# A minibinder against a Streptomyces nuclear transport factor 2 family protein

A leucine sat on a loop of our target, just ahead of a pair of glycines, offering a hydrophobic side chain to a helical partner. The target was a nuclear transport factor 2 family protein from Streptomyces, or possibly one domain of it, and the partner was a 67-residue minibinder. Every structure and outcome here was computed, and none was confirmed by experiment.

The target read: MDDRYAIIEICDRMGWHSDRREWDRATTLFSHKVLLDYTSLLGGSPTTVTPKEIVDSWIAVLGGYDTSQHLMTSHLVTLEGDAAECTTSFQATHRLDNPMGSPLWRIGGTYRFHLVRSTAGWKIDELAMNILWTEGNRNILDIAAERQAAKATS

The starting binder read: MSEEEERQALMARFYLRFLRARRRVEESGGSDPELAERYRAMESLMARMFNGSLSDDDLEEIRSMLR

Backbone model:
């Protein structure tokens, strides 16, 4: 299989498995240790995490929405031996029906992936998100987080 | 409840408080230094929670915030 195609598919699967709530499959995309830069979303500093920790954060952020959809496009792949980088544009739409306004919250931006070749194929070992714009009903962020928190405490 | 379930519950509850703190800073236009300082402390705790490096003091601080 062409390495560029394999790398693009891994990056696309990240959004795909998250949107389908296929958490176990999502963990398989990553190396055992991943430098995660979600500072554009959460603030703070980049951290080294495990795949389980990444997916747990996705559950906290996304699990309370009725639907999420990540569109990953414009892949730019650079290969250097057993290492690669892929930059994508993305748009993520979050939907949650509510009585107080639009059911939509949207984020547009870019992802930068660093990947390494392993015996099990290419794996993501660095992930960086850069938000460029947001749009929609910000109140549904709170509502979705409340729904997820209620599940977690019951 | 398993340790994973407890961690996930704590993450969800803290994430909600983080969102509310960020909204308050944004609504103030970033001009309230006490709100800004509280928000930055929560950012740091969010990062440590995600990488499993919370100390006992960190956990007590989070539980205090969630009361």
């Amino acid at each position: 299989m062409d390495d560029r195609y394999a790398i693009i598919e891994i990056c696309d699967r990240m959004g795909w498995h998250s949107d389908r709530r296929e958490w176990d499959r999502a963990t398989t995309l990553f190396s055992h240790k991943v430098l995660l830069d979600y500072t554009s979303l959460l603030g703070g500093s980049p951290t080294t995490v495990t795949p389980k920790e990444i997916v747990d954060s996705w559950i906290a952020v996304l699990g309370g929405y009725d639907t999420s959809q990540h569109l990953m496009t414009s892949h730019l792949v650079t290969l250097e031996g057993d290492a690669a980088e892929c930059t994508t544009s993305f748009q993520a739409t979050h939907r949650l029906d509510n009585p107080m306004g639009s059911p939509l919250w949207r984020i547009g931006g870019t992802y930068r992936f660093h990947l390494v070749r392993s015996t099990a194929g290419w794996k993501i070992d660095e992930l960086a998100m850069n938000i460029l714009w947001t749009e929609g009903n910000r109140n549904i962020l709170d509502i979705a987080a409340e729904r997820q928190a209620a599940k977690a405490t019951s | 409840m398993s340790e994973e379930e407890e961690r996930q519950a704590l993450m969800a509850r803290f994430y909600l408080r983080f969102l509310r703190a960020r909204r308050r800073v944004e609504e103030s236009g970033g001009s309230d230094p006490e709100l800004a300082e509280r928000y930055r402390a929560m950012e740091s705790l969010m990062a440590r929670m995600f990488n499993g490096s919370l100390s006992d003091d960190d956990l007590e601080e989070i539980r205090s915030m969630l009361r």

That leucine was the target's Leu42, and the binder's first and second helices both met it. Each design edited the parent sequence, meaning the best binder up to that point, and was compared with it.

## p.Arg13Tyr and p.Glu43Met

The variant carrying p.Arg13Tyr and p.Glu43Met was predicted to associate less readily than the parent sequence. In the binder's first helix, Arg13 had rested on target Ala149. In the second, Glu43 had lain against target Gly43 and Gly44, hydrogen bonding to the Gly44 backbone. Methionine could not replace that bond, but with no reliable pose, either edit might have been responsible.

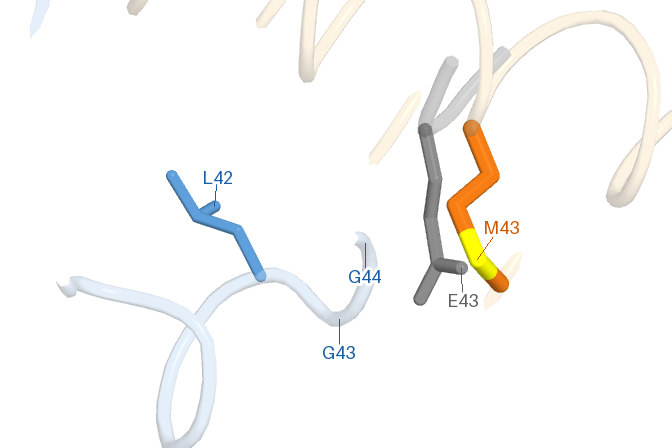
The p.Glu43Met edit near target Leu42, Gly43 and Gly44, with the old side chain gray, the new one orange and target residues blue. In every panel, a dashed line is a polar contact in that particular model; the text follows the consensus of the predictions, so the two can differ.

## p.Gln8Asn and p.Ala12Tyr

As a result of p.Gln8Asn and p.Ala12Tyr, predicted affinity decreased. In the first helix, Gln8 had hydrogen bonded to target Asp56 and touched Ile59, while Ala12 had fitted against target Gln148 and Ala149. The variant could not be placed confidently. Perhaps asparagine fell short, or tyrosine needed too much room.

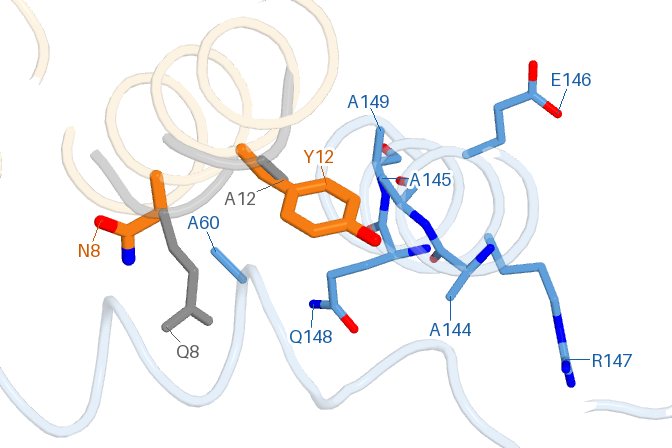
An overlay showing p.Gln8Asn and p.Ala12Tyr near target Ala60, Gln148 and Ala149.

## p.Gln8Asn and p.Ala12Glu

Modeling suggested that, upon p.Gln8Asn and p.Ala12Glu, the binder lost affinity. The same contacts with target Asp56, Ile59, Gln148 and Ala149 were at stake, and again no dependable pose emerged. Both designs shared the asparagine and enlarged position 12, so the causes stayed entangled.

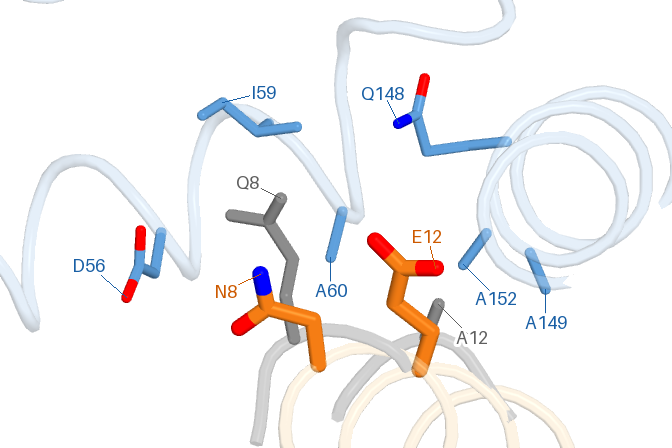
The p.Gln8Asn and p.Ala12Glu edits beside target Asp56, Ile59, Gln148 and Ala149.

## p.Phe18Tyr and p.Glu43Leu

Introduced into the parent sequence, p.Phe18Tyr and p.Glu43Leu produced a predicted loss in binding, with the complex left uncertain. Phe18, in the first helix, had packed against target Leu42, where a hydroxyl might have been unwelcome. Leucine at 43, like methionine, had no way to keep the side-chain bond to the target's glycine loop.

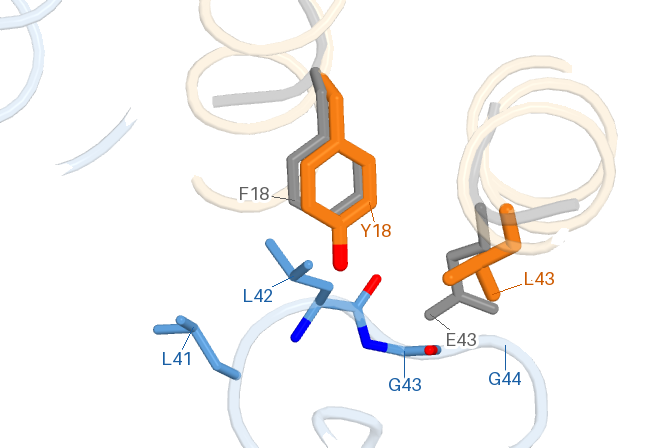
An overlay showing p.Phe18Tyr and p.Glu43Leu near target Leu41, Leu42, Gly43 and Gly44.

## p.Ala12Glu

Under p.Ala12Glu alone, modeled affinity moved downward, and no trustworthy pose remained. Taken with the tyrosine design, this suggested that the space against target Gln148 and Ala149 suited a methyl group better than a large side chain, charged or not.

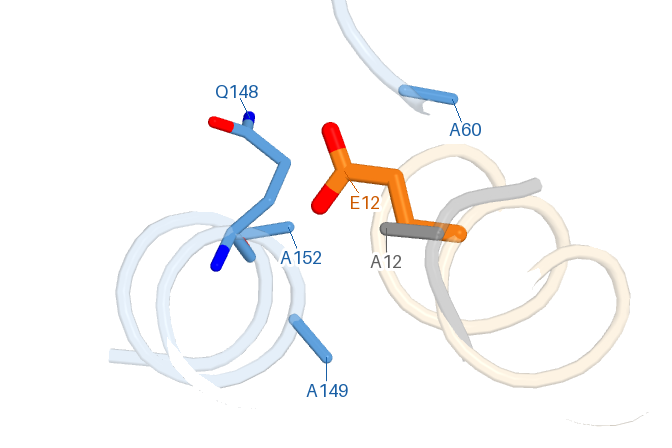
An overlay showing p.Ala12Glu among target Ala60, Gln148, Ala149 and Ala152.

## p.Met11Glu

The p.Met11Glu variant was expected to associate less readily than its parent. Met11, in the first helix, had lain across target Asp56 and Ser57. The variant's placement was unclear, but a carboxylate so near Asp56 would plausibly have been repelled.

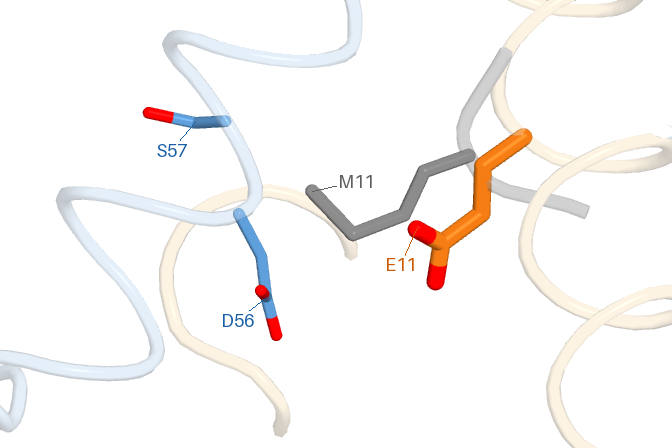
The p.Met11Glu edit beside target Asp56 and Ser57.

## p.Tyr15Phe and p.Arg20Pro

With p.Tyr15Phe and p.Arg20Pro, computed affinity decreased and the pose became unreliable. Tyr15 had contacted target Leu42, Val61 and Ala145, and Arg20 had formed a salt bridge with target Glu146. Proline removed that charge and might have bent the first helix, so this said little about the tyrosine's hydroxyl. The starting binder was still the parent.

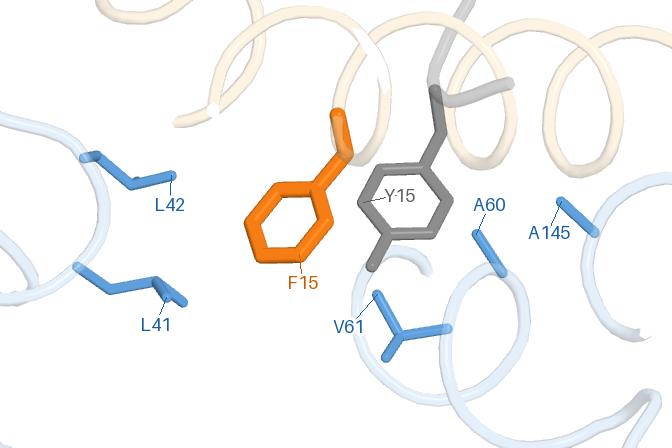
The p.Tyr15Phe edit among target Leu42, Val61 and Ala145.

## p.Phe50Met

Modeling suggested that, upon p.Phe50Met, the binder gained a great deal of affinity. In the second helix, Phe50 had pressed on target Leu42 and Ser57, and methionine kept only Leu42. Elsewhere, binder Met11 reached target Ala60 and Asn51 hydrogen bonded to target Thr47, while Tyr15 left Leu42. A flexible hydrophobic chain probably let the surfaces settle better than a rigid ring had. This design became the parent sequence.

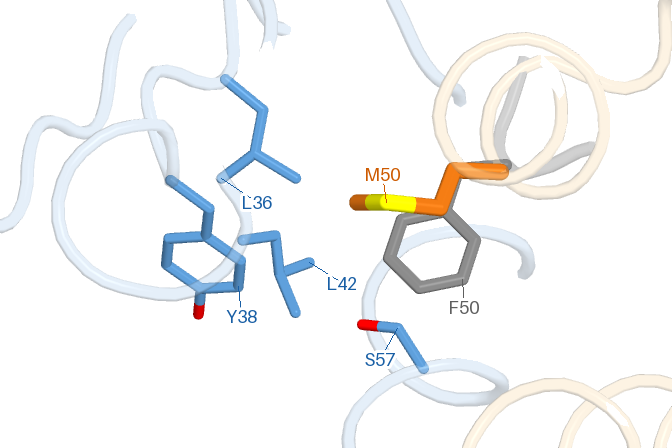
The p.Phe50Met edit near target Leu36, Tyr38, Leu42 and Ser57.

## p.Tyr15Ala and p.Ala47Leu

Added to this parent, p.Tyr15Ala and p.Ala47Leu produced a large predicted loss in binding, without a credible pose. Tyr15 had spanned target Val61 and Ala145, whereas Ala47, in the second helix, had only grazed target Thr47. Removing the ring might have left a hollow, or the leucine might have crowded the interface.

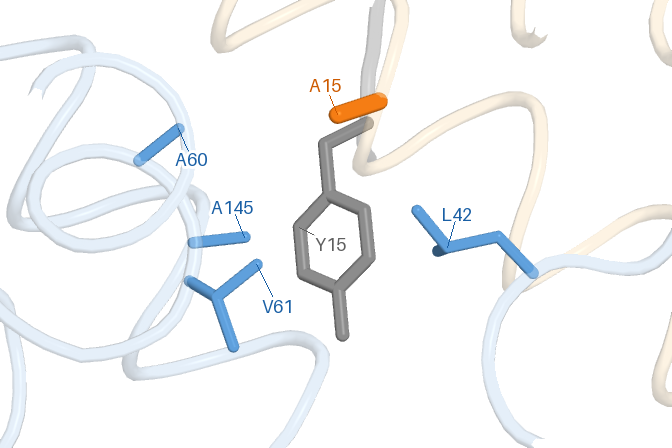
An overlay showing p.Tyr15Ala among target Leu42, Ala60, Val61 and Ala145.

## p.Phe18Tyr and p.Asn51Tyr

Under p.Phe18Tyr and p.Asn51Tyr, expected affinity fell steeply, and the binder's position was unresolved. Phe18 had covered target Leu42, and Asn51, in the second helix, had bonded to Thr47 on a target strand. A bulky ring might have disrupted that bond, though p.Phe18Tyr, never tried alone, was also suspect.

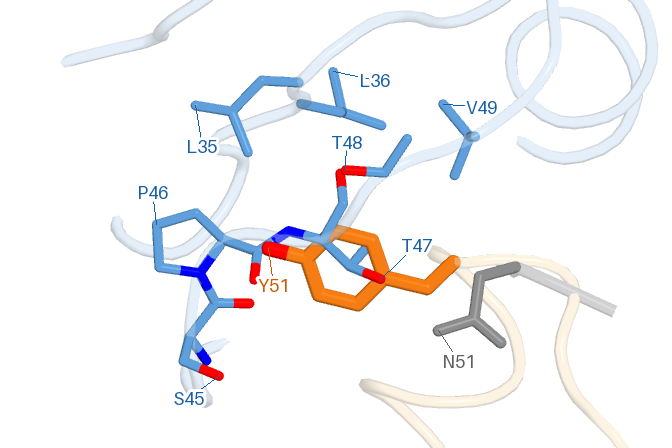
An overlay showing p.Asn51Tyr near target Ser45, Pro46, Thr47 and Val49.

## p.Met46Ala and p.Gly52Ala

The variant with p.Met46Ala and p.Gly52Ala was predicted to associate more readily than its parent. Position 46, in the second helix, merely brushed target Leu42 before and after. In the following loop, Gly52 had skimmed target Glu53, but alanine nestled against Val49, Glu53 and Ile54, plausibly filling a small gap.

Binder Ala47 also reached target Leu42, and the Met49 backbone bonded to target Ser57, while Arg22 lost its bond to the target's Leu41 backbone. Neither edit was isolated, and both were carried forward.

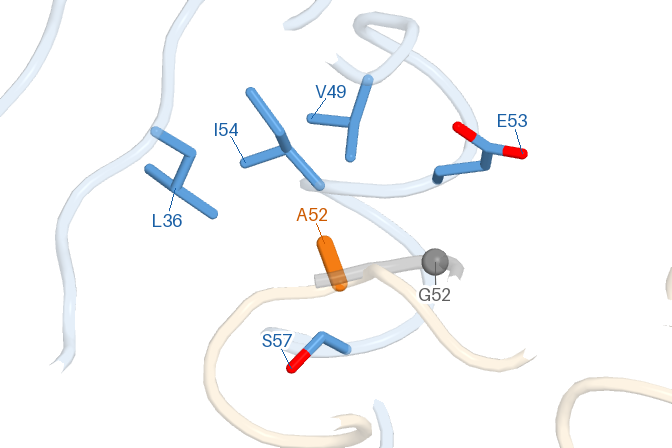
An overlay showing p.Gly52Ala against target Val49, Glu53 and Ile54.

## p.Met50Glu

As a result of p.Met50Glu, predicted affinity decreased sharply. In this parent, Met50 touched target Leu41, Leu42 and Val61, and glutamate retained only Leu41. The patch apparently wanted a chain that was both pliable and nonpolar, and glutamate brought a charge that was costly to bury.

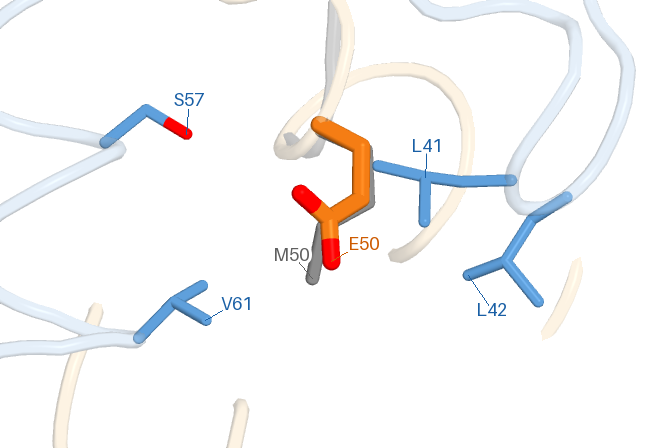
The p.Met50Glu edit among target Leu41, Leu42, Ser57 and Val61.

## p.Ala12Glu and p.Ser28Asn

Modeling suggested that, upon p.Ala12Glu and p.Ser28Asn, the binder lost much of its affinity, and no firm pose was found. Ser28, in the first helix, had made no lasting target contact, while Ala12 had still fitted against target Gln148 and Ala149. Given its earlier showing alone, the glutamate was the likelier cause.

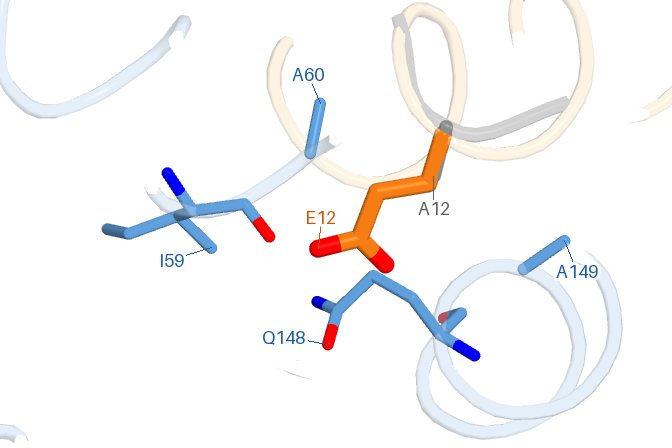
An overlay showing p.Ala12Glu near target Ile59, Ala60, Gln148 and Ala149.

## p.Met49Leu

Introduced into the parent sequence, p.Met49Leu produced a large loss in modeled binding and left the pose in doubt. Met49, in the second helix, had bonded to target Ser57 through its backbone, which leucine could also have done. The contacts did not explain this result.

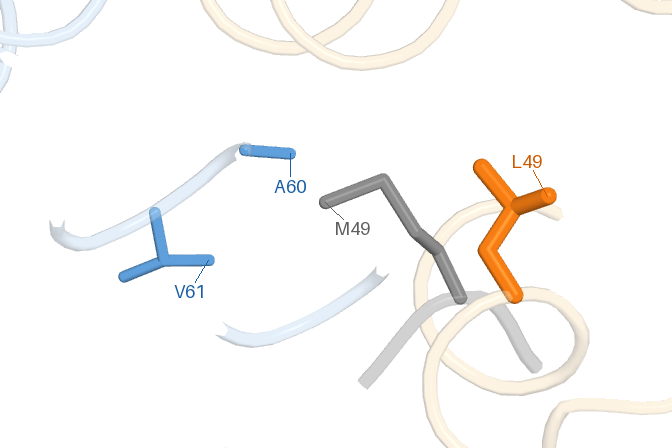
An overlay showing p.Met49Leu near target Ala60 and Val61.

## p.Leu16Ala and p.Ala36Val

Under p.Leu16Ala and p.Ala36Val, computed affinity moved upward. In the first helix, alanine at 16 touched target Ala145 and Glu146, just as leucine had. Position 36, in the second helix, stayed without a steady target contact. A closer fit or a better-packed binder was conceivable, but the contacts gave no clear reason. Both edits joined the parent sequence.

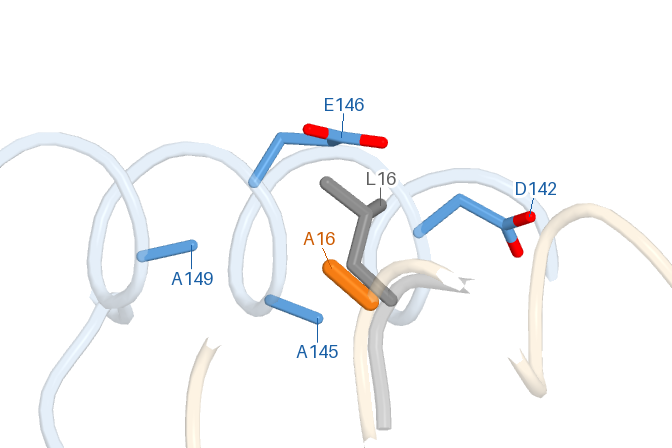
The p.Leu16Ala edit facing target Asp142, Ala145, Glu146 and Ala149.

## p.Arg7Tyr and p.Leu19Phe

The variant with p.Arg7Tyr and p.Leu19Phe was expected to associate far less readily than its parent. Both edits lay in the first helix. Tyrosine gave up the salt bridge from Arg7 to target Asp56. Leu19 had rested on target Leu141 and Asp142, and phenylalanine additionally reached Leu42 and Val61. The pose shifted, however, pulling binder Ala9 from target Ala152, Tyr15 from Ala145 and Ala47 from Leu42.

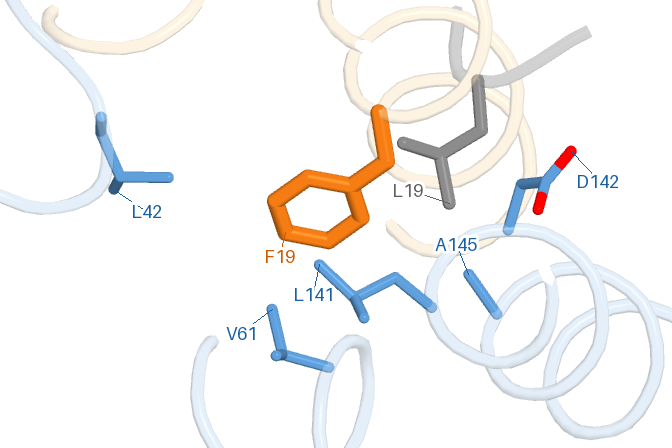
The p.Leu19Phe edit among target Leu42, Val61, Leu141 and Asp142.

## p.Met11Gln and p.Ser53Gly

With p.Met11Gln and p.Ser53Gly, predicted affinity roughly held. Glutamine only brushed target Asp56, Ser57 and Ala60, where methionine had packed against the first two. In the binder's loop, glycine loosened serine's contact with target Thr47. New contacts, including binder Ala12 with target Ala60, might have compensated. Unlike glutamate, a neutral amide seemed tolerable at 11, but the parent was kept.

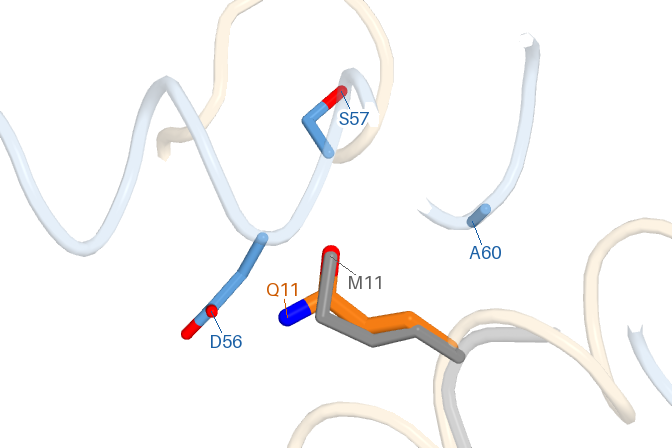
The p.Met11Gln edit beside target Asp56, Ser57 and Ala60.

## p.Leu19Phe

Modeling suggested that, upon p.Leu19Phe alone, the binder lost affinity heavily. The ring again added target Leu42 and Val61 to Leu141 and Asp142, and again the binder moved. Its Glu4 left target Lys52, Gln8 lost its bond to Asp56, and Ala9 left Ala152. The ring probably acted as a wedge, gaining local contacts at the expense of the overall fit.

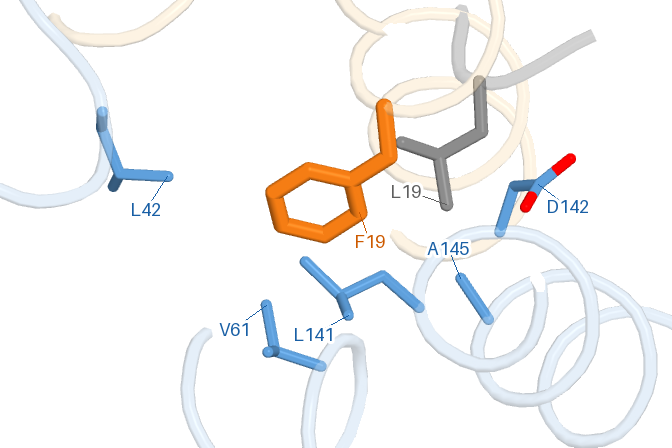
The p.Leu19Phe edit near target Leu42, Val61, Leu141, Asp142 and Ala145.

## p.Leu19Ala and p.Ala52Thr

Introduced into the parent sequence, p.Leu19Ala and p.Ala52Thr produced a large predicted loss in binding, with no convincing pose. Alanine might have been too short to reach target Leu141 and Asp142. Equally, branched threonine might have overfilled the niche against target Val49, Glu53 and Ile54.

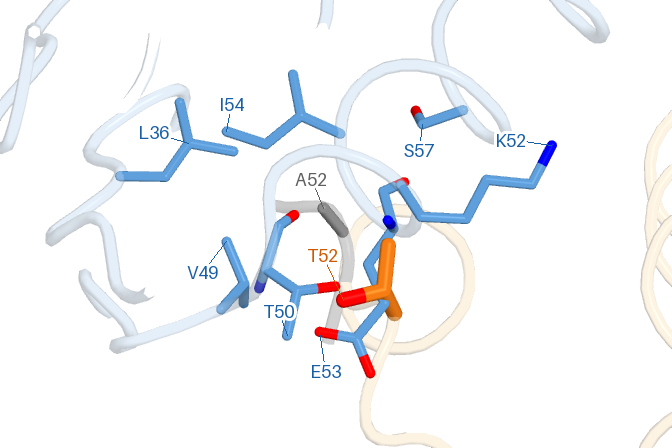
An overlay showing p.Ala52Thr near target Val49, Glu53 and Ile54.

## The resulting binder

The best design carried p.Leu16Ala, p.Ala36Val, p.Met46Ala, p.Phe50Met and p.Gly52Ala. It was predicted to bind far better than the starting binder, with a confidently modeled interface.

Its sequence read: MSEEEERQALMARFYARFLRARRRVEESGGSDPELVERYRAMESLAARMMNASLSDDDLEEIRSMLR

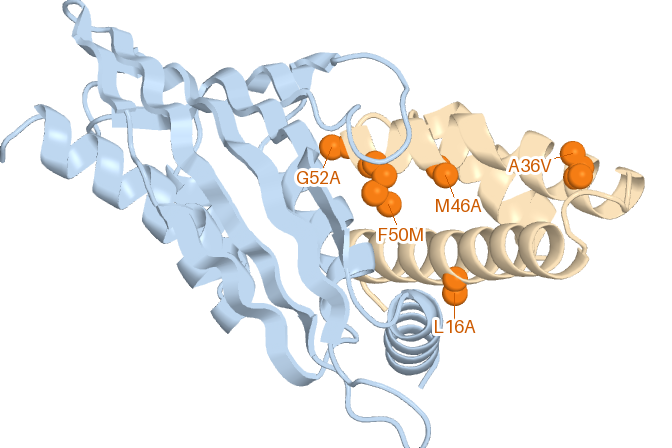
The whole final complex, with the target pale blue, the binder pale orange and side chains that differ from the start as orange spheres.

## What this target wanted

The predictions favored a closely fitted hydrophobic center. Flexible Met50 of the binder covered target Leu41, Leu42 and Val61, with Phe18 and Ala47 also meeting Leu42. Aromatic Tyr15 spanned target Val61 and Ala145, and medium-sized Leu19 rested on Leu141 and Asp142. Small side chains appeared to suit the close approaches: Ala12 and Ala16 along the target helix bearing Ala145 and Ala149, and Ala52 against target Val49 and Ile54. The evidence at 16 and 52 came only from paired edits.

Polar partners lined the rim. Binder Glu4, Arg7, Arg20, Arg23 and Glu26 paired with target Lys52, Asp56, Glu146, Asp142 and Arg138, respectively. Gln8 bonded to target Asp56, and Asn51 to the backbone of the loop around Leu42. None of these was tested alone.

The clearest things the predictions disfavored were glutamate at binder positions 11, 12 or 50, phenylalanine at 19 or 50, and leucine at 49. They favored side chains that filled the available space without forcing the rest of the binder out of place.